# Fitting a two-helix minibinder to a mixed surface

How can a small protein bury greasy side chains on a surface that also carries charges and polar groups? That is the problem on this site of a Chaetothyriales protein, the cleavage/polyadenylation specificity factor A subunit N-terminal domain-containing protein, whose sequence here may represent a single domain. Every structure and outcome below is computed, with no assay behind it.

Target: MSNSIPSLILYGPTGDGSLYTVDQANNRCVLFSSKVNESKPQLQMYRIVQGGLLQPLGTAAISSLSGSTVISIHGQEIKMKIKYESLTPTKSFTCPAGVMTWRSTSWGNGMELWDQAGVKLARYVYLKLSGDPKLEIFVPLNDMLLDLVVTAAVSLLVDDKKSLNIVAEVLGAA

Starting 64-residue binder: MSLEEAIDKQIELGEEIEKLWKKQKKLKKNKGSKEFKETTYKLAYLLMRYAGNLAYIISLIKNQ

A model of the two together, with the target as the first chain:
């Protein structure tokens, strides 16, 4: 239904943690960088500033199997929590722009972000056989909200990888 | 058990699993120990309970 043309497409994180857009000449422009840590906060996000320098942007502390993520960004704490209100779990958070909810895509290969008015803001497809994860932003977002949405999106991927790692380690040790 | 109670249990199971997983990681230097083996067995059991409780939650949602 909401298959409008995205206002921004980001790819990643890549293997080195970069998130990039592609310009009209097919050149990659790295806009964000991510670092994944074993202990909380498992996600550290950076914005790429002039000269290629990394400016700290925010963090995500992920409790994978209890479904809680605390995003620290722009001096705020944003709590994202799992909700069991439909056949597939959702994740919701409240920010200055209102209540936002991540829902599974129809193919189950990612998550879509919806605002409280029912407007689809973004889609993050990250369960792919090939290619970088793809984050489509469907409406213009101010810089602060964009930063939050990107951080929250990457935290979903990190959360899924952590959950799988827990299961693999337990089964491997048994 | 009500839907609300099952959801609370799901959250509690997730917290307990993650806590014991951190304990198991600290015990990995002594993989042959009784404590490591008991922790690993309990984690496997809790993961099965976690999966089963999720299926139960889904069934309750379907029957609403």
């Amino acid at each position: 239904m909401s298959n409008s043309i995205p206002s921004l497409i980001l790819y990643g994180p890549t293997g080195d943690g970069s998130l990039y857009t592609v310009d009209q000449a097919n050149n990659r422009c790295v806009l964000f960088s991510s670092k994944v840590n074993e202990s909380k906060p498992q996600l550290q996000m950076y914005r790429i500033v002039q000269g290629g320098l990394l400016q700290p942007l925010g963090t995500a502390a992920i409790s994978s199997l209890s479904g809680s993520t605390v995003i620290s960004i722009h001096g705020q704490e944003i709590k994202m929590k799992i909700k069991y209100e439909s056949l597939t779990p959702t994740k919701s958070f409240t920010c200055p722009a209102g209540v936002m909810t991540w829902r599974s895509t129809s193919w189950g290969n990612g998550m879509e972000l919806w605002d409280q008015a029912g407007v689809k803001l973004a889609r993050y497809v990250y369960l792919k056989l090939s290619g970088d994860p793809k984050l489509e932003i469907f409406v213009p977002l101010n810089d602060m909200l964009l930063d939050l949405v990107v951080t929250a999106a990457v935290s979903l991927l990190v959360d899924d990888k952590k959950s799988l790692n827990i299961v693999a380690e337990v089964l491997g040790a048994a | 058990m009500s839907l609300e109670e099952a959801i609370d249990k799901q959250i509690e199971l997730g917290e307990e699993i993650e806590k014991l997983w951190k304990k198991q990681k600290k015990l990995k230097k002594n993989k042959g120990s009784k404590e490591f083996k008991e922790t690993t067995y309990k984690l496997a059991y809790l993961l099965m309970r976690y999966a089963g409780n999720l299926a139960y939650i889904i069934s309750l949602i379907k029957n609403q």

All mutations are in the binder. Each candidate is made from and compared with the template, the best design so far, which changes only when a candidate outranks it.

## Candidate 1: p.Ile17Tyr

Assume p.Ile17Tyr is introduced. Is binding predicted to drop?

Result: Yes, it is predicted to drop. Ile17, on helix 1, rests against target Leu65, an aliphatic pairing. The tyrosine variant cannot be placed reliably on the target, perhaps because the ring and hydroxyl need more room.

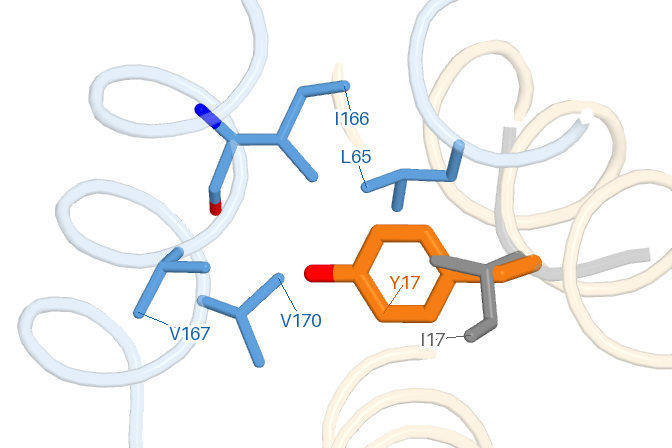
p.Ile17Tyr overlaid on the earlier pose near target Leu65, Ile166, Val167 and Val170, with the old side chain gray, the new one orange and target residues blue. Only one of the repeated predictions is pictured each time, with dashes for its possible hydrogen bonds; a bond that most other predictions lack is treated as absent in the text.

## Candidate 2: p.Glu18Pro

Does p.Glu18Pro improve predicted binding, or is it a liability?

Result: It is a predicted liability. Glu18 touches target Ser63, hydrogen-bonds to the Ser64 backbone and pairs with Lys162. No dependable pose emerges with proline, which lacks the carboxylate and probably distorts helix 1.

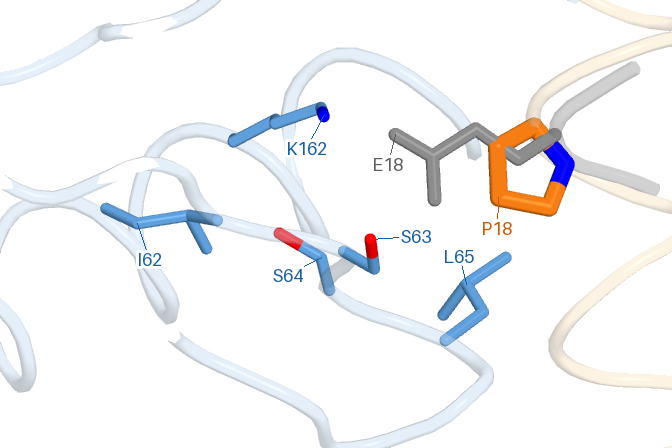
p.Glu18Pro overlaid on the earlier pose near target Ser63, Ser64 and Lys162.

## Candidate 3: p.Trp21Tyr

Does the p.Trp21Tyr variant hold the target more tightly in the model?

Result: Seemingly not; its predicted grip stays similar. Trp21, on helix 1, lies against target Lys162, Ile166 and Glu169 and hydrogen-bonds to Glu169. Tyrosine, also an aromatic donor, keeps all but the Lys162 contact. Binder Glu18 trades its salt bridge for a hydrogen bond to the target's Leu65 backbone.

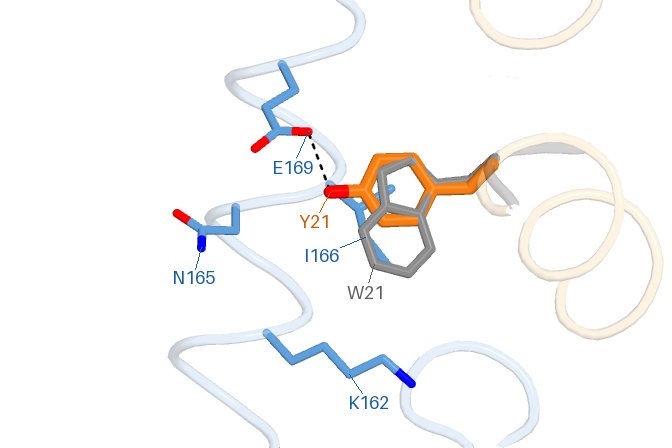
p.Trp21Tyr beside target Lys162, Ile166 and Glu169.

## Candidate 4: p.Ile57His

Gain, loss or no change from p.Ile57His?

Result: A predicted loss. Ile57, on helix 2, meets the ring of target loop residue Tyr84. Histidine leaves the pose uncertain, and its polar ring may be a poor substitute for hydrocarbon here.

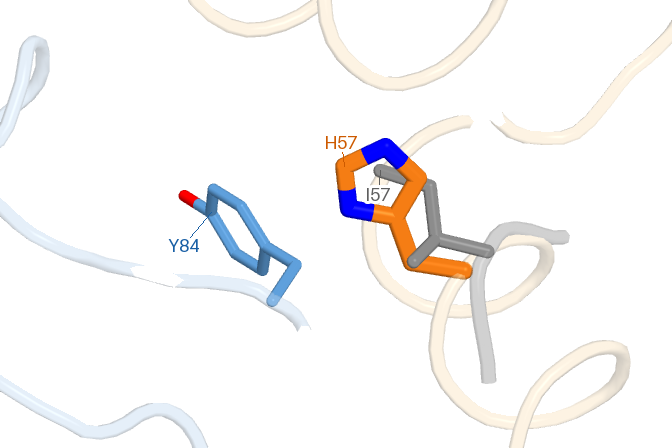
p.Ile57His overlaid on the earlier pose near target Tyr84.

## Candidate 5: p.Gln10Tyr and p.Trp21Ile

Do p.Gln10Tyr and p.Trp21Ile reduce predicted affinity?

Result: Yes, computed affinity decreases. Gln10, on helix 1, touches target Tyr84, where tyrosine adds bulk. Isoleucine at 21 removes both the ring and the donor for target Glu169. The pose is unresolved, and either mutation could be responsible.

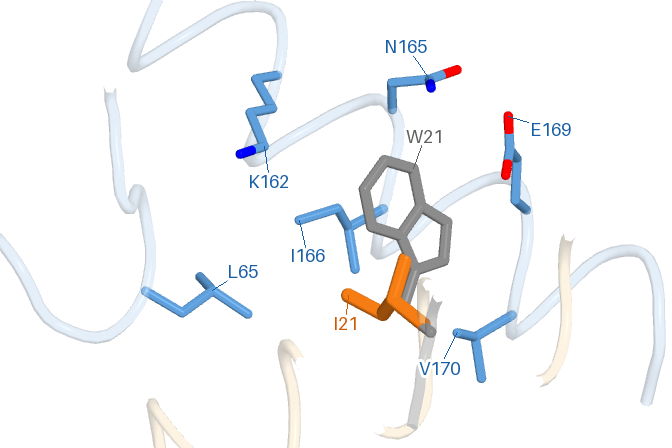
p.Trp21Ile overlaid on the earlier pose near target Lys162, Ile166 and Glu169.

## Candidate 6: p.Ile7Leu and p.Leu47Ile

Do p.Ile7Leu and p.Leu47Ile disrupt association with the target?

Result: Yes, predicted association is disrupted. Ile7, on helix 1, contacts target Tyr84, while Leu47, on helix 2, covers target Val167 and Val170. Both mutations preserve size and move a branch, yet no reliable pose results. Shape probably matters at one or both positions.

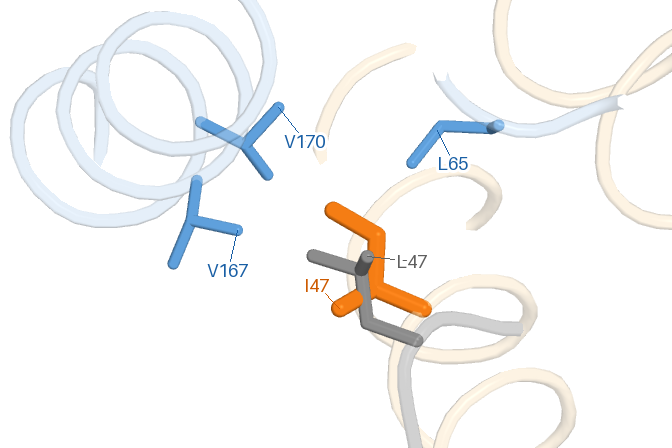
p.Leu47Ile near target Leu65, Val167 and Val170.

## Candidate 7: p.Gln24Val

Assume p.Gln24Val is introduced. Is binding predicted to drop?

Result: Yes, a drop is predicted. Gln24, on helix 1, only grazes target Glu169, Val170 and Ala173. Valine gives no trustworthy pose. It is shorter and less comfortable in a helix, so it may fall short of that surface.

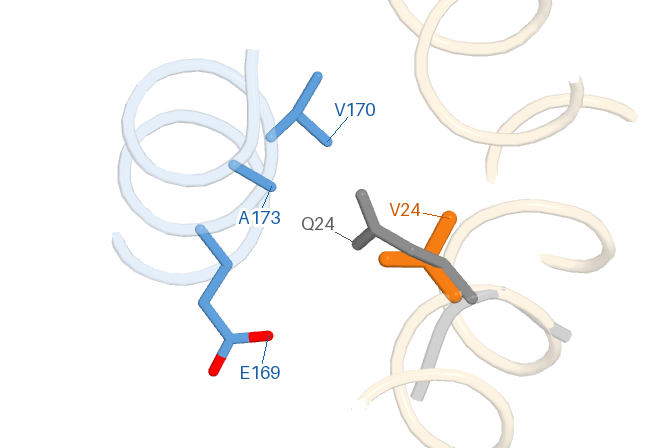
p.Gln24Val overlaid on the earlier pose near target Glu169, Val170 and Ala173.

## Candidate 8: p.Gln24Phe

Does p.Gln24Phe improve predicted binding, or is it a liability?

Result: It improves predicted binding greatly and enters the template. Phenylalanine settles onto target Glu169, Val170 and Ala173, which glutamine only skims. Binder Trp21 gains contact with target Val170 but loses its Lys162 contact and Glu169 hydrogen bond, and binder Glu18 loses its hydrogen bond to target Ser64. Broader nonpolar burial apparently outweighs these losses. Given the valine outcome, reach seems to matter as well as hydrophobicity.

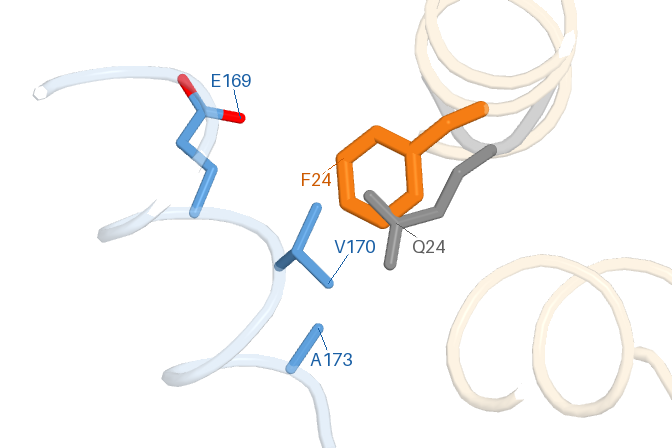
p.Gln24Phe beside target Glu169, Val170 and Ala173.

## Candidate 9: p.Ile17Val and p.Thr40Glu

Does the variant with p.Ile17Val and p.Thr40Glu hold on more tightly in the model?

Result: Seemingly not; its predicted grip loosens sharply. Valine shortens the side chain facing target Leu65. Glutamate puts a charge on helix 2 where Thr40 meets target Ala173 and Ala174. Either could cost packing, but the pose is indeterminate and their effects cannot be separated.

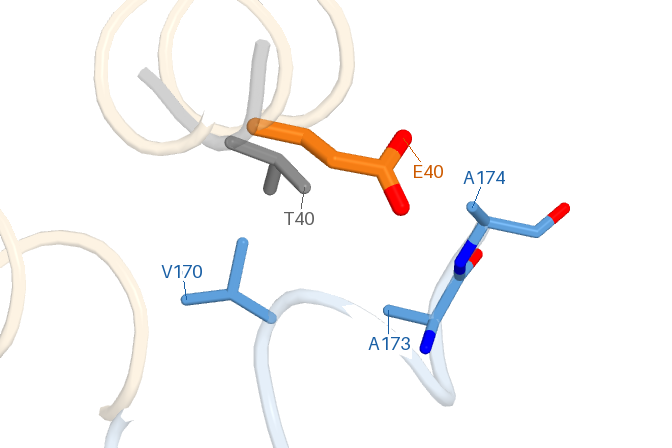
p.Thr40Glu near target Val170, Ala173 and Ala174.

## Candidate 10: p.Ala44Lys and p.Leu54Phe

Gain, loss or no change from p.Ala44Lys and p.Leu54Phe?

Result: A predicted gain, and both helix 2 mutations join the template. Ala44 hardly reaches target Val170 and Leu171, whereas lysine lies against them, presumably using its hydrocarbon stem. Phe54 keeps leucine's contact with target Tyr84 and adds Pro89.

Elsewhere, binder Glu18 gains hydrogen bonds to the backbone of target Ser64 and Leu65, binder Ile58 meets target Leu87, and binder Thr40 loses its alanine contacts. Neither mutation can be credited alone.

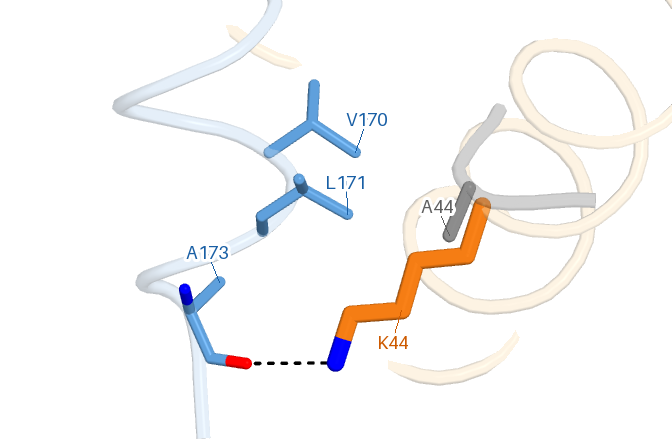
p.Ala44Lys beside target Val170, Leu171 and Ala173.

## Candidate 11: p.Trp21Tyr

Does p.Trp21Tyr reduce predicted affinity in the present template?

Result: No, computed affinity seems steady, and tryptophan stays. Trp21 now covers target Ile166, Glu169 and Val170. Tyrosine keeps the two nonpolar partners and replaces the Glu169 packing with a hydrogen bond, apparently an even trade.

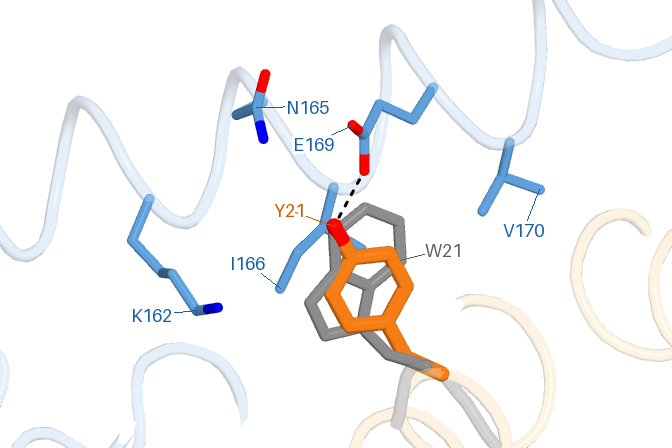
p.Trp21Tyr beside target Ile166, Glu169 and Val170.

## Candidate 12: p.Tyr41Lys

Does p.Tyr41Lys disrupt association with the target?

Result: No, predicted association is promoted, and Lys41 enters the template. Neither residue at this helix 2 position touches the target consistently, so contacts do not explain the gain. Lysine might suit the helix or the solvent better.

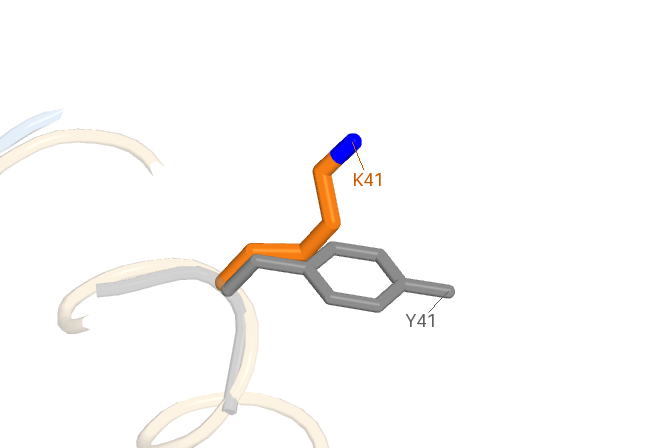
p.Tyr41Lys, with no target residue near enough to draw.

## Candidate 13: p.Gly14Lys

Assume p.Gly14Lys is introduced. Is binding predicted to drop?

Result: Yes, it is predicted to drop steeply. Gly14, on helix 1, brushes target Leu65 and Ser66. With lysine, no convincing pose is found. The absence of a side chain probably lets the helix approach closely, and a long, charged one would obstruct it.

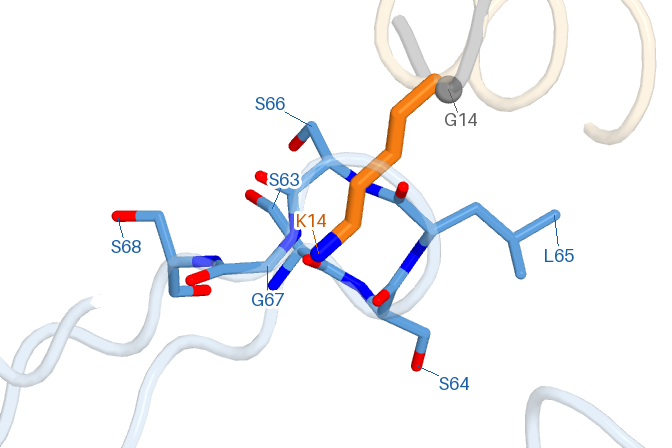
p.Gly14Lys overlaid on the earlier pose near target Ser64, Leu65, Ser66 and Gly67.

## Candidate 14: p.Ile61Tyr and p.Lys62Ile

Do p.Ile61Tyr and p.Lys62Ile improve predicted binding, or are they a liability?

Result: Together they are a predicted liability. At the end of helix 2, Ile61 contacts target Ser86 and Leu87. Tyrosine keeps these, adds Glu85 and hydrogen-bonds to the loop backbone from Tyr84 to Ser86. Ile62, however, scarcely reaches target Leu87, which Lys62 lies against.

Binder Tyr50 gains a hydrogen bond to target Tyr84, binder Ile57 loses that ring, and the salt bridge from binder Lys25 to target Glu38 disappears. The new hydrogen bonds apparently fail to repay the losses.

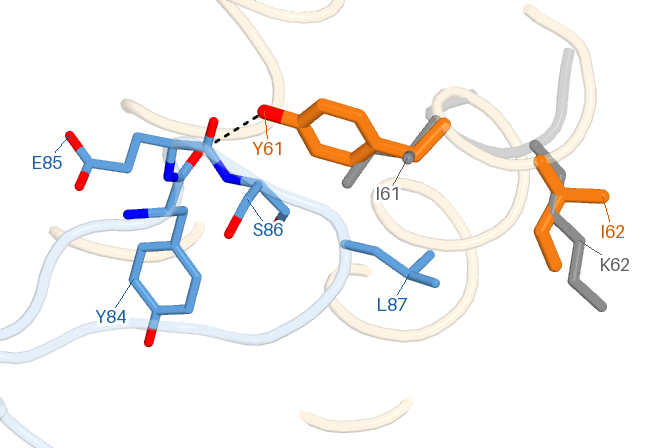
p.Ile61Tyr and p.Lys62Ile near target Tyr84, Glu85, Ser86 and Leu87, with the old binder overlaid on the new pose.

## Candidate 15: p.Ile7Leu and p.Ile57Val

Does the variant with p.Ile7Leu and p.Ile57Val hold on more tightly in the model?

Result: Seemingly not; its predicted grip is much looser. Both positions still touch target Tyr84, although binder Lys25 loses target Glu38. The contacts hardly explain so large a fall. Altered branching or a missing methyl group may worsen the fit around the ring.

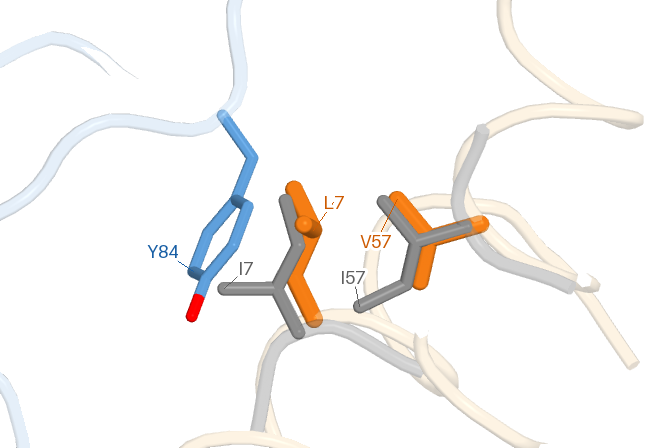
p.Ile7Leu and p.Ile57Val beside target Tyr84.

## Candidate 16: p.Ile58Tyr

Gain, loss or no change from p.Ile58Tyr?

Result: A predicted loss. Tyrosine retains this helix 2 position's contact with target Leu87, but binder Lys62 loses its own, and the bridge from binder Lys25 to target Glu38 breaks. The larger ring may displace its neighbour.

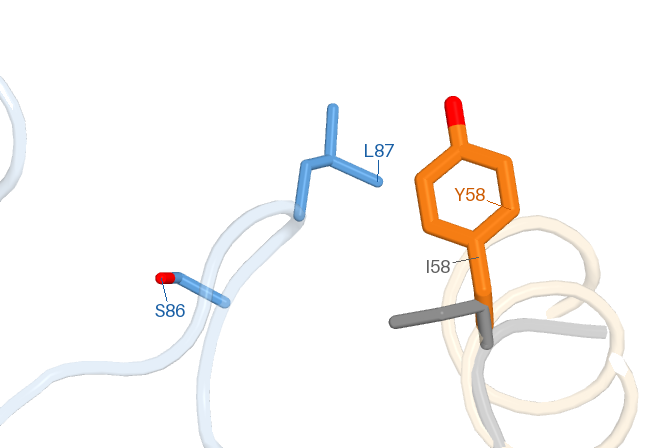
p.Ile58Tyr beside target Ser86 and Leu87.

## Candidate 17: p.Ile11Thr

Does p.Ile11Thr reduce predicted affinity?

Result: No, computed affinity holds level. Both side chains only skim target Ser66 from helix 1, so there is probably little to lose. Binder Ile61 gains contact with target Tyr84 as binder Gln10 loses it.

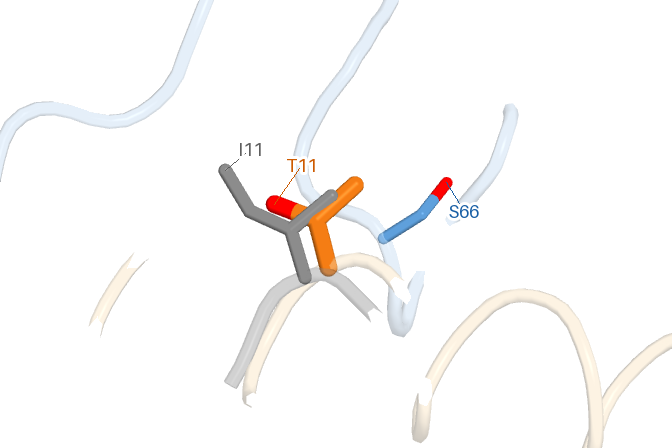
p.Ile11Thr near target Ser66.

## Candidate 18: p.Ile11Leu

Does p.Ile11Leu disrupt association with the target?

Result: No, predicted association is essentially unaffected, and Ile11 remains. Leucine adds glancing contacts with target Ile82 and Tyr84 to the one with Ser66, apparently too light to matter.

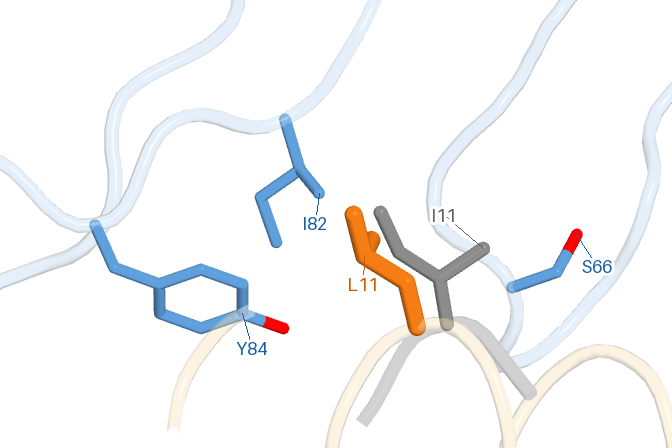
p.Ile11Leu near target Ser66, Ile82 and Tyr84.

## Candidate 19: p.Lys28Phe

Assume p.Lys28Phe is introduced. Is binding predicted to drop?

Result: Yes, it is predicted to drop. Lys28, on helix 1, forms a salt bridge with target Glu169, while phenylalanine finds no lasting partner. Binder Lys25 and Trp21 take up polar bonds to Glu169, but Trp21 stops packing against it, and both Trp21 and binder Phe24 lose target Val170. The lysine may help keep those rings seated.

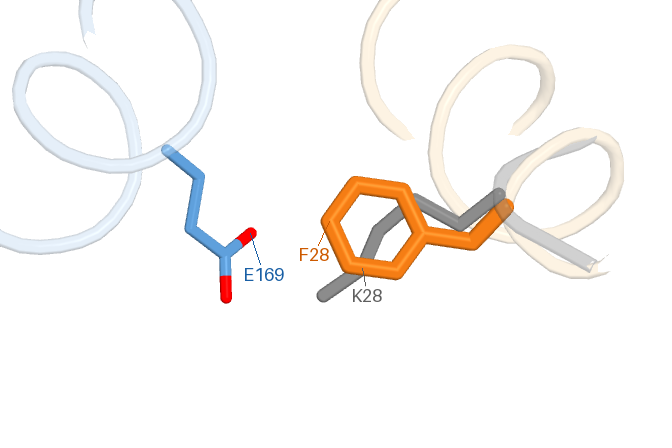
p.Lys28Phe near target Glu169.

## What the predictions favor

The best design carries p.Gln24Phe, p.Tyr41Lys, p.Ala44Lys and p.Leu54Phe. Its predicted binding is far better than that of the starting binder, and its interface is modelled with confidence.

Final binder: MSLEEAIDKQIELGEEIEKLWKKFKKLKKNKGSKEFKETTKKLKYLLMRYAGNFAYIISLIKNQ

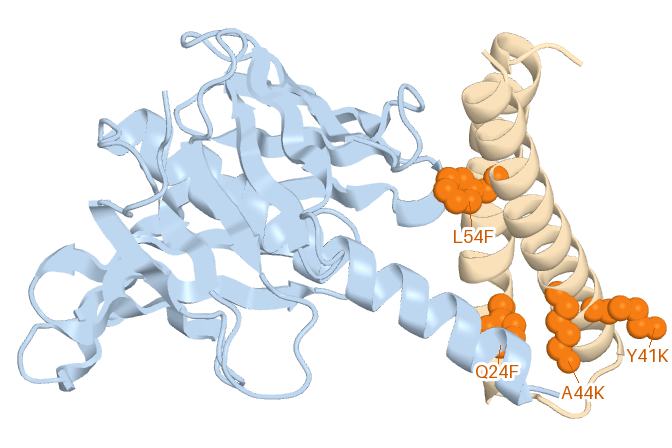
The whole final complex, with the target pale blue, the binder pale orange and side chains that differ from the start as orange spheres.

Along the target helix from Ile166 to Ala173, the predictions favor broad nonpolar cover: phenylalanine at binder position 24, tryptophan or tyrosine at 21, and Leu43 and Leu47 over target Val170. Binder Lys44 lies here too, though its gain is shared with Phe54.

Around target Tyr84, Leu87 and Pro89, they favor closely fitted hydrophobic side chains, namely binder Ile7, Phe54, Ile57, Ile58 and Ile61. At target Leu65, the favored arrangement is binder Ile17 and Tyr50, with Gly14 leaving room.

Charges are favored where they have partners: binder Glu18 with target Lys162, Lys25 with target Glu38, and Lys28 with target Glu169. Binder position 11 tolerates threonine or leucine, and Lys41 helps without a steady contact.

The predictions argue against proline at binder position 18, lysine at 14, tyrosine at 17 or 58, histidine at 57, valine at 24 and phenylalanine at 28. Even paired swaps among isoleucine, leucine and valine are predicted to be costly, so aliphatic residues at this interface should not be treated as interchangeable.